Target, an HPr-rel-A system PqqD family peptide chaperone from Oxalobacteraceae: MKWRAIAGGSSMRNWGDEYVVYNPLSGDSHLLGLAGGQILLKLQQAPLDSKALMEQLATDWQFDSEQDAIAQIDALLTDLGALALIERA

Starting binder, a nanobody: EVQLVESGGGLVQPGGSLRLSCAASGFTVGDDWMSWVRQAPGKGLEWIGRIDDDGRTKYNPSLKSLVTISRDNSKNTLYLQMNSLRAEDTATYYCAKSTGVRFGDNYIFRFDYWGQGTTVTVSS

Co-folded model of the target and the binder:
């Protein structure tokens, strides 16, 4: 299952590990931690599924297993989708 | 009904200090993640920092040595202490309430309520 950023993208800025994101379609602003912010930045560049995201983030993230990493990424994708920051591609 | 009202803004000289207040009603300030955000004239929003429901703080790294976020649960009020103010700190300052807390280092929030802002002017 691939995900993509919403049409037109969101405005993002970060300060350290904190990301503030503005969704121009909803008018909402969001505070994301490091993981949510990095995932959203990757999806602003290209549609990706959770395995591709895990592979691109593996050097920056430490996981006990590939299965755990994919499960955590899928949970974050679901939450970002529920906030209308991303959509299924 | 949730409301957030900022106060304490005004004119201050460079090098001065100022404490802003955010009076909350309709919820308990200690139960949620609260942030301070500012917007300088003609610029986008700049996140200053936040305090979580356990009272732990995190700050914009460029401001960390200059600001302190605290709260007083008995007054249901959030505070921003600012020191060593400069002209670049001239902005409207907002407090914001967040929803969507997660465990660990991973969180995805929406700012669901904002105050109207209080303006700080630092003359240089």
């Amino acid at each position: 299952m691939k995900w993509r950023a919403i049409a037109g993208g969101s405005s993002m800025r970060n300060w350290g590990d904190e990301y503030v994101v503005y969704n121009p379609l909803s008018g909402d602003s969001h505070l994301l931690g490091l993981a949510g912010g990095q995932i959203l930045l990757k999806l602003q560049q290209a549609p990706l599924d959770s395995k591709a995201l895990m592979e691109q983030l593996a050097t920056d993230w430490q996981f006990d297993s590939e299965q755990d990493a994919i499960a955590q990424i899928d949970a974050l994708l679901t939450d970002l989708g529920a906030l209308a920051l991303i959509e299924r591609a | 009904e949730v409301q957030l009202v900022e106060s304490g803004g005004g004119l201050v000289q460079p090098g001065g200090s100022l404490r802003l207040s955010c009076a909350a009603s309709g919820f308990t300030v200690g139960d949620d993640w609260m942030s301070w955000v500012r917007q300088a004239p003609g610029k986008g929003l700049e996140w200053i920092g936040r305090i979580d429901d356990d009272g732990r703080t995190k700050y914009n790294p460029s401001l960390k040595s200059l600001v302190t976020i605290s709260r007083d649960n008995s007054k249901n009020t959030l505070y921003l202490q600012m020191n060593s103010l400069r002209a670049e700190d001239t902005a409207t300052y907002y407090c914001a309430k967040s929803t969507g807390v997660r465990f660990g280092d991973n969180y995805i929030f929406r700012f669901d309520y904002w105050g109207q802002g209080t303006t700080v002017t630092v003359s240089s």

The site spans target strands carrying Trp15, Glu18 and Ser29 to Leu32, and a helix carrying Leu76, Asp79, Leu80 and Leu83. The binder's CDR3 loop pairs with the target backbone at Ser29, Leu31 and Gly33, its CDR2 meets target Asp17 and Glu18, and its framework covers target Trp15.

Structures and binding outcomes here are all computed, not measured. Numbering is sequential along each chain, and residues belong to the binder unless marked as the target's. Each mutant is built on the working design, initially the starting binder.

## Mutant 1: Arg50Tyr/Ile108Pro

Arg50 in CDR2 forms a salt bridge with target Glu18, and Ile108 in CDR3 rests on target Leu32, Leu76, Leu80 and Leu83. True or false: this mutant and the working design are predicted to bind about equally?

Result: False; predicted binding is worse, and no reliable complex emerges. Losing the charge pair may hurt, as may proline's constraint on the loop.

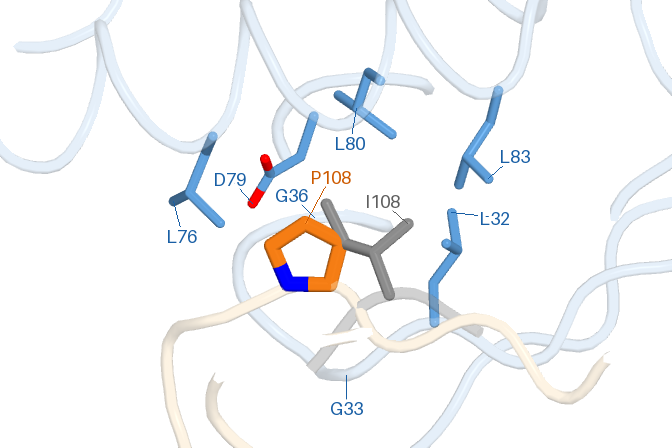
Ile108Pro near target Leu32, Leu76, Leu80 and Leu83, with the old side chain gray, the new one orange and target residues blue. Each close-up shows one of several predicted models, with close polar atoms joined by dashes; the discussion ignores those that don't recur across predictions.

## Mutant 2: Tyr107Val/Phe111Met

In CDR3, Tyr107 hydrogen-bonds to target Glu18 and lies along target Leu31 to Gly33, while Phe111 covers target Val20 and Ser29 to Leu31. Is this mutant predicted to improve on the working design?

Result: No, it is a predicted step backward, with no dependable placement. Valine may be too short to replace the ring, though methionine's share is unknown.

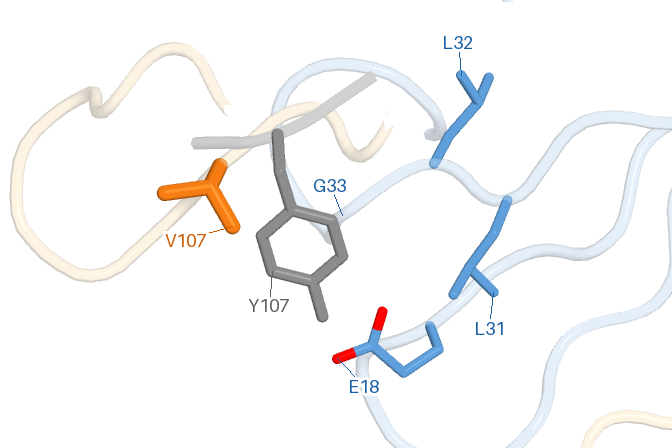
Tyr107Val beside target Glu18, Leu31, Leu32 and Gly33.

## Mutant 3: Arg50Leu/Phe111Leu

Arg50 pairs with target Glu18, and Phe111 sits against the target's strands. Would two leucines be expected to raise or lower binding?

Result: Lower it, most likely. The modelled arrangement is uncertain, but leucine cannot form a salt bridge, which is one plausible cost.

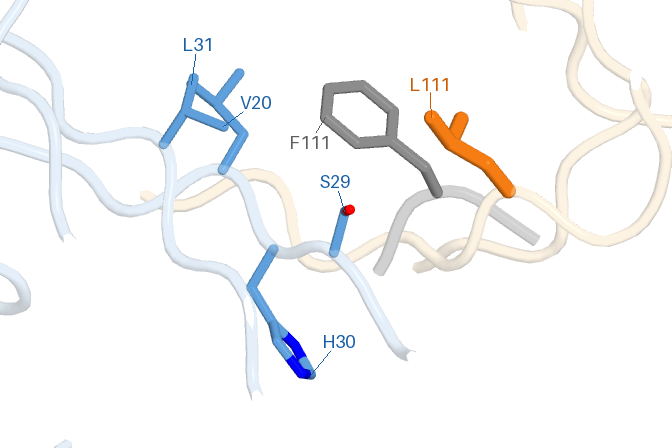
Phe111Leu beside target Val20, Ser29, His30 and Leu31.

## Mutant 4: Val101Lys/Ile108Leu

Val101 in CDR3 has no consistent target contact, and Ile108 occupies the target's leucine patch. What consequence do these substitutions have for binding?

Result: Predicted binding becomes stronger, and both are carried forward. Lys101 forms a salt bridge with target Asp79, while Leu108 touches target Leu32, Leu76, Asp79 and Leu80. The added charge pair is a plausible reason, although neither substitution is tested alone.

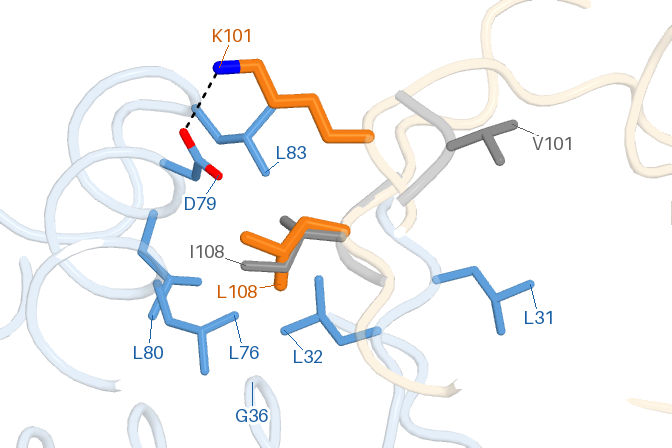
Val101Lys/Ile108Leu near target Leu32, Leu76, Asp79 and Leu80.

## Mutant 5: Tyr107Arg/Arg110Glu

Tyr107 contacts target Glu18 and Leu31 to Gly33, and Arg110 in CDR3 leans on target Asp28 and His30. True or false: predicted binding stays about the same?

Result: False; it is predicted to be far worse, with no trustworthy complex. Arginine may fit the ring's place poorly, and target Asp28 may repel Glu110.

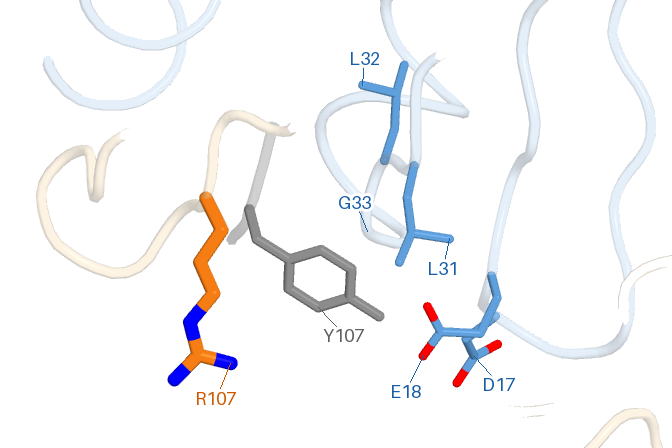
Tyr107Arg, overlaid on the earlier design's pose, near target Glu18 and Leu31.

## Mutant 6: Ser98Leu/Tyr107Phe

Ser98, early in CDR3, makes no lasting target contact, while Tyr107 offers its hydroxyl to target Glu18. Is this mutant a predicted improvement?

Result: Yes, a large predicted improvement, and it becomes the working design. Phe107 loses the hydroxyl's bond but keeps the packing and the backbone bond to target Gly33. Leu98 grazes target Leu31, and Lys58 gains a salt bridge to target Asp17. A more nonpolar surface around target Leu31 may help, but these modest changes do not fully explain the gain.

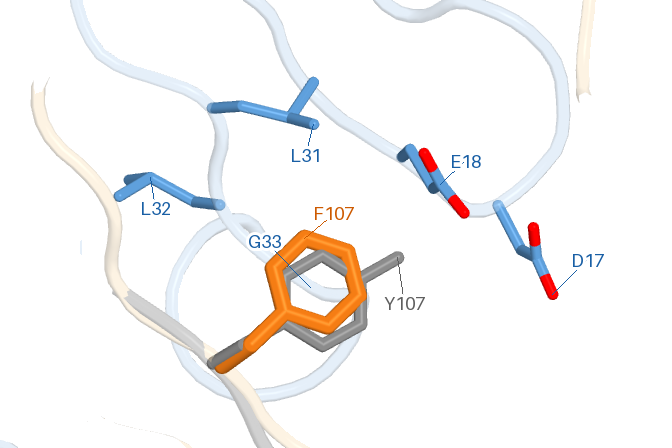
Tyr107Phe beside target Asp17, Glu18, Leu31 and Gly33.

## Mutant 7: Leu108Phe/Phe109Ser

Leu108 sits in the target's leucine patch, and neighboring Phe109 makes backbone hydrogen bonds to target His30 and Leu31. Would this pair be expected to raise or lower binding?

Result: Lower it sharply, by prediction. Phe108 additionally reaches target Gly36 and Leu83, while Ser109 keeps the bond to target Leu31 but loses that to target His30. The ring may crowd the patch, or serine may support the loop less well.

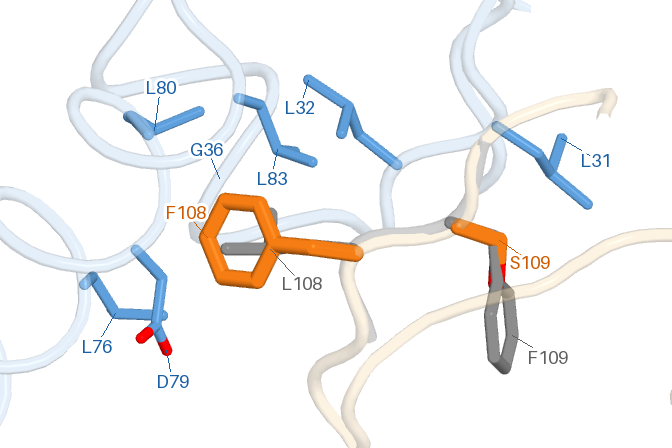
Leu108Phe/Phe109Ser near target Leu31, Leu32, Gly36 and Leu83.

## Mutant 8: Arg50Lys/Asn106Arg

Arg50 pairs with target Glu18 and now touches target Leu31, while Asn106 in CDR3 meets target Ala35. What do these substitutions do to binding?

Result: Predicted binding becomes much weaker, although Lys50 keeps the salt bridge and Arg106 hydrogen-bonds to target Gln72. Position 50 and Trp33 both lose contact with target Leu31, and Phe103 leaves target Leu76, suggesting that polar bonds do not make up for lost packing.

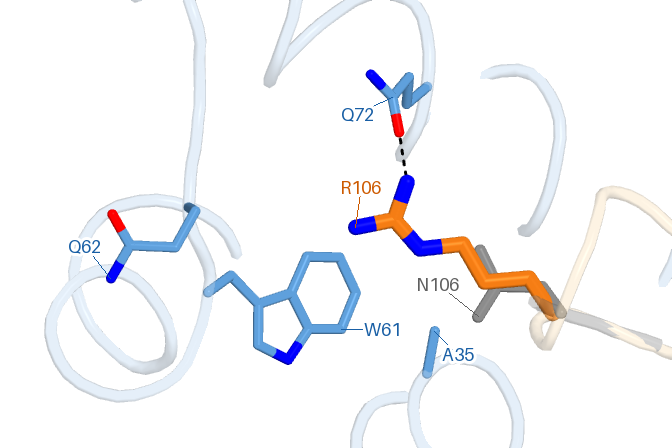
Asn106Arg among target Ala35, Trp61, Gln62 and Gln72.

## Mutant 9: Phe103Tyr/Arg110Ser

Phe103 in CDR3 touches target Leu76. Arg110 contacts target His30 and forms a salt bridge with target Asp28. Is this mutant predicted to improve on the working design?

Result: Yes, it is a predicted improvement, and both substitutions are kept. Tyr103 lies against target Ala75, Leu76 and Asp79, hydrogen-bonding to the last. Ser110 gives up the salt bridge but hydrogen-bonds to target His30. Together, the new bonds may seat the loop better.

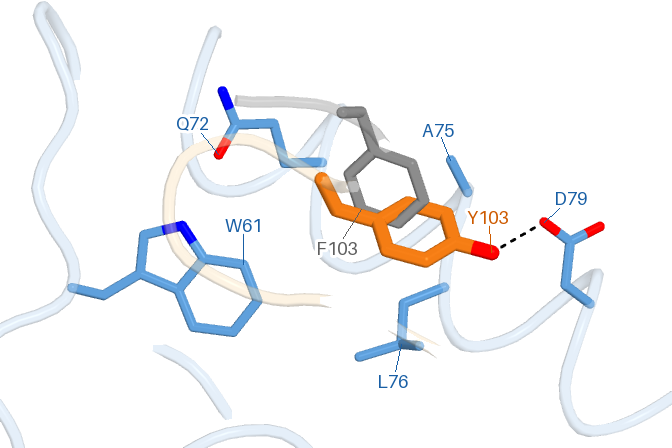
Phe103Tyr, with the old binder overlaid on the new pose, near target Ala75, Leu76 and Asp79.

## Mutant 10: Asn106Asp/Leu108Ile

Asn106 bonds to the backbone of target Ala35 and touches target Trp61, while Leu108 fills the leucine patch. True or false: mutant and working design are predicted to bind about equally?

Result: True, so the working design stays. Asp106 bonds to the target backbone from Gly33 to Gly36 but leaves target Trp61, and Ile108 loses target Leu83. Gains and losses may cancel.

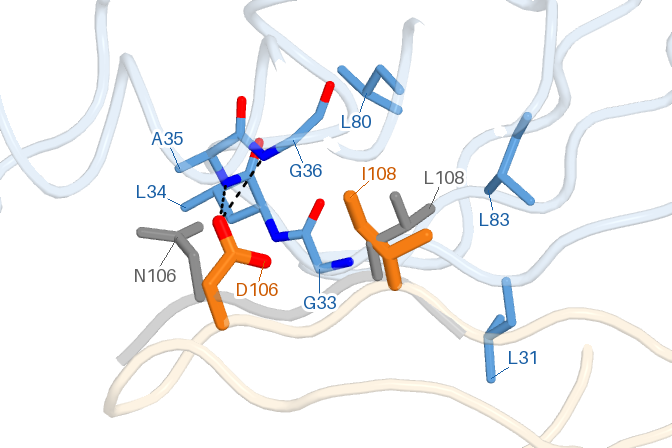
Asn106Asp/Leu108Ile near target Gly33 to Gly36, Leu80 and Leu83.

## Mutant 11: Tyr59Glu/Leu108Glu

Tyr59 in CDR2 only brushes target Trp15, and Leu108 lies among the target's leucines. Should two glutamates raise or lower predicted binding?

Result: Lower it, by a wide predicted margin. Glu59 makes no stable contact, while Glu108 sits close to target Asp79 and loses target Leu76 and Leu83. Placing an acid on a nonpolar patch beside a like charge is probably costly.

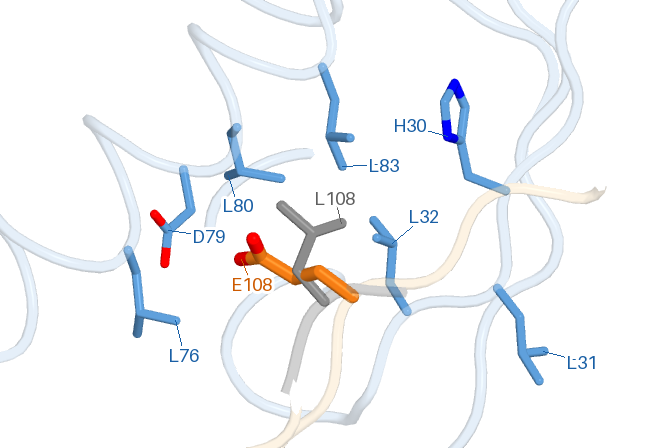
Leu108Glu near target Leu32, Leu76, Asp79 and Leu80.

## Mutant 12: Tyr59Met/Phe111Asn

Tyr59 skims target Trp15. Phe111 covers target Val20 and Ser29 to Leu31, with a backbone bond to target Ser29. What consequence does this pair have for binding?

Result: Essentially none is predicted, and the working design stays. Met59 still skims target Trp15, and Asn111 hardly reaches target Ser29. Framework Trp47 picks up target Ser29 and His30, perhaps compensating for the missing ring.

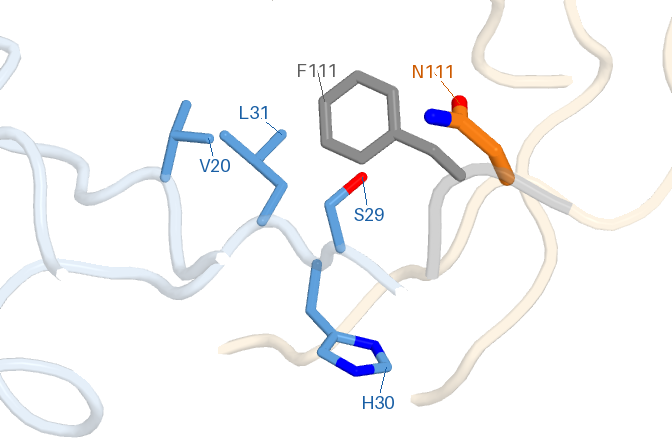
Phe111Asn beside target Val20, Ser29, His30 and Leu31.

## Mutant 13: Arg50Tyr/Tyr103Ser

Arg50 pairs with target Glu18, and Tyr103 bonds to target Asp79 on the helix. True or false: predicted binding is about equal to the working design's?

Result: False; it is predicted to be worse. Tyr50 makes a hydrogen bond to target Glu18 in place of the salt bridge, and Ser103 has no regular contact. Either loss could be responsible.

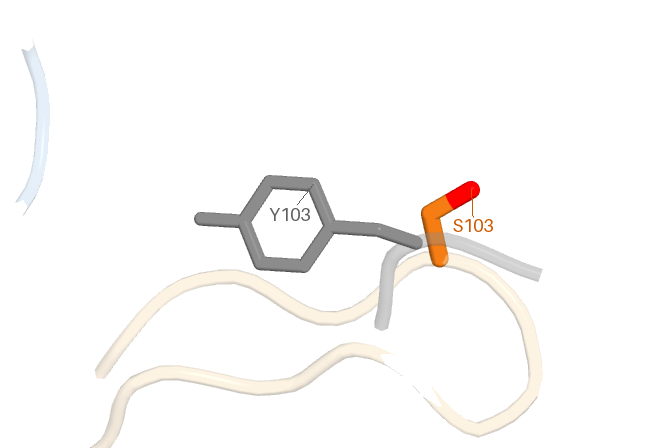
Tyr103Ser, with the old binder overlaid on the new pose.

## Mutant 14: Arg50Ser/Tyr103Trp

Arg50 spans target Glu18 and Leu31, while Tyr103 meets target Ala75, Leu76 and Asp79. Is this mutant a predicted improvement?

Result: No, it is a large predicted step backward. Ser50 only grazes target Leu31, and Trp103 keeps just target Leu76. Neither bonds to its former acidic partner, which likely matters.

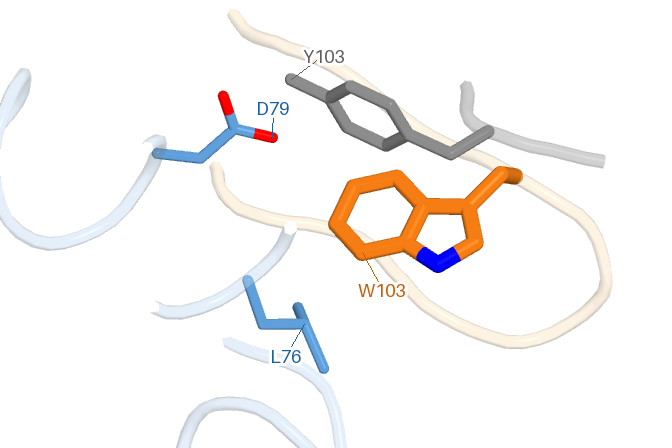
Tyr103Trp, with the old binder overlaid on the new pose, near target Leu76 and Asp79.

## Mutant 15: Asp105Ser/Ser110Gly

Asp105 in CDR3 rests on target Gln62, and Ser110 hydrogen-bonds to target His30. Would these smaller residues be expected to raise or lower binding?

Result: Lower it, most likely. Ser105 scarcely reaches target Gln62, and Gly110 only brushes target Ser29 and His30. The lost bond, thinner contact or glycine's flexibility may loosen the loop.

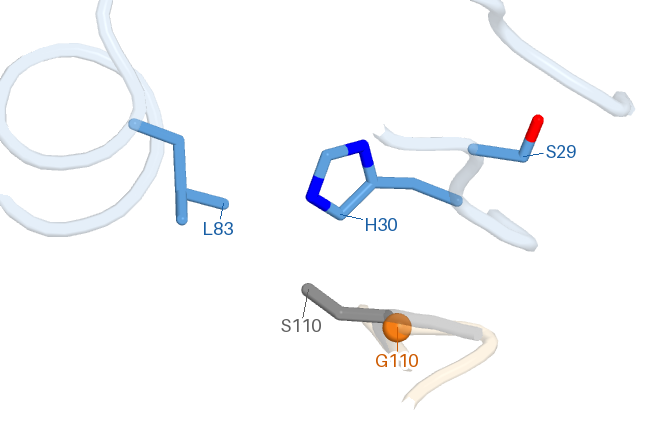
Ser110Gly near target Ser29, His30 and Leu83.

## Mutant 16: Arg50Gln/Tyr103Phe

Arg50 offers its charge to target Glu18, and Tyr103 its hydroxyl to target Asp79. How do these substitutions affect binding?

Result: Predicted binding becomes much weaker. Gln50 makes only glancing contact with target Glu18 and Leu31, while Phe103 touches target Leu76 and Asp79 without a hydrogen bond. Losing both polar links is the likely cause.

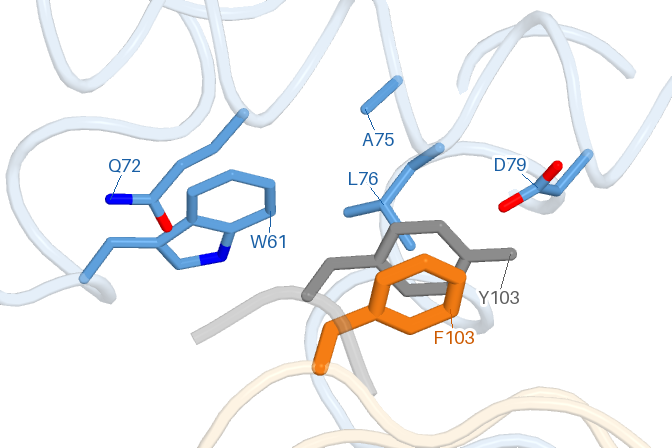
Tyr103Phe near target Ala75, Leu76 and Asp79.

## Mutant 17: Arg50Asn/Phe107Leu

Arg50 and Phe107 both contact target Glu18 and Leu31, and Phe107 extends to target Leu32 and Gly33. True or false: predicted binding stays about the same?

Result: False; predicted binding is worse. Asn50 loses the salt bridge. Leu107 retains the backbone bond to target Gly33 but packs only against target Leu31. Both withdraw from target Glu18, which may explain the decline.

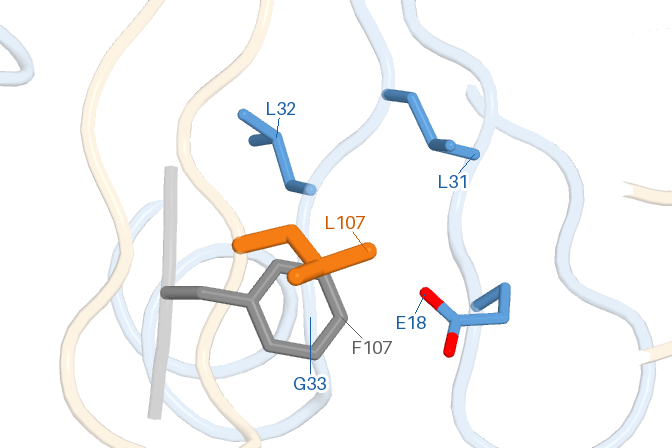
Phe107Leu beside target Glu18, Leu31, Leu32 and Gly33.

## Mutant 18: Arg102Glu/Leu108Ile

Arg102 in CDR3 has no persistent target partner, and Leu108 covers the leucine patch. Is this mutant predicted to improve on the working design?

Result: No, the two are predicted to be roughly equal, so the working design stays. Glu102 also remains clear of the target, probably why the charge reversal is tolerated. Ile108 preserves contact with target Leu32, Leu76 and Leu80.

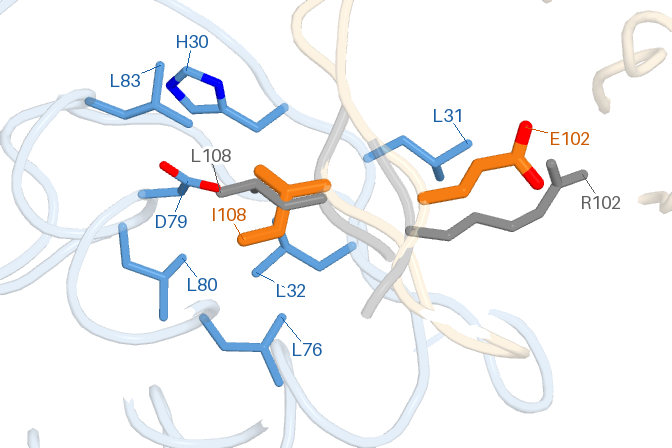
Arg102Glu/Leu108Ile, shown with target Leu32, Leu76, Leu80 and Leu83.

## Mutant 19: Leu108Arg/Ser110Phe

Leu108 lies on the target's leucines, and Ser110 bonds to target His30. Would this pair be expected to raise or lower binding?

Result: Lower it greatly, by prediction, with no credible complex to inspect. Arginine probably suits the nonpolar patch poorly, and phenylalanine cannot supply serine's side-chain hydrogen bond.

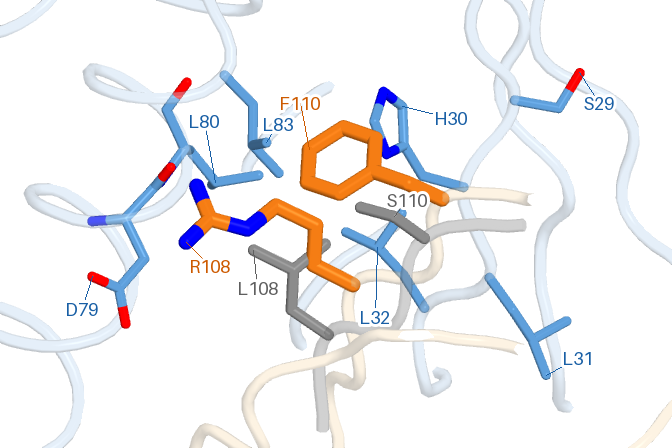
Leu108Arg/Ser110Phe, overlaid on the earlier design's pose, near target His30, Leu32, Asp79 and Leu80.

## Which design ranks highest?

Mutant 9 does, carrying Ser98Leu/Val101Lys/Phe103Tyr/Tyr107Phe/Ile108Leu/Arg110Ser. It is predicted to bind far better than the starting binder, and its interface is modelled with confidence.

Its sequence: EVQLVESGGGLVQPGGSLRLSCAASGFTVGDDWMSWVRQAPGKGLEWIGRIDDDGRTKYNPSLKSLVTISRDNSKNTLYLQMNSLRAEDTATYYCAKLTGKRYGDNFLFSFDYWGQGTTVTVSS

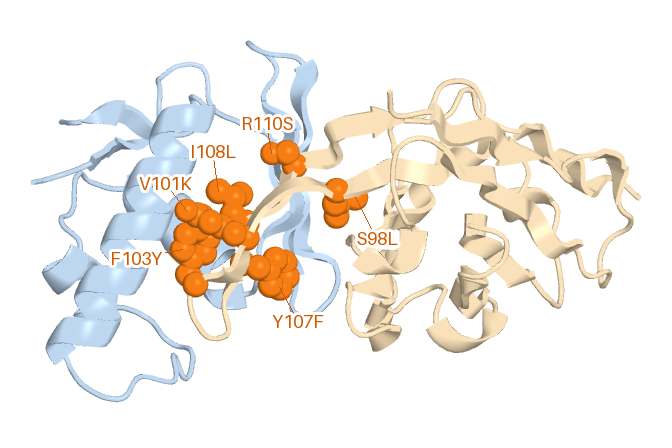
The whole final complex, with the target pale blue, the binder pale orange and side chains that differ from the start as orange spheres.

## What does this target want from a binder?

Because substitutions come in pairs, preferences at single positions are inferences. The predictions favor a CDR3 paired with the target backbone from Ser29 to Gly33, with phenylalanine at 107 and leucine or isoleucine at 108 on the leucine patch. Trp33, Trp47 and Leu98 add nonpolar cover around target Leu31.

They also favor partners for the target's acids: Arg50 for target Glu18, Lys58 for target Asp17, and Lys101 and Tyr103 for target Asp79. A small polar serine at 110 suits target His30. Positions 59, 102, 106 and 111 each accept a change in at least one pairing.

The predictions argue against replacing Arg50, since every mutant that does so ranks lower, even with lysine. They likewise disfavor charge, proline or an aromatic ring at 108, a nonaromatic residue at 107, and giving up tyrosine at 103.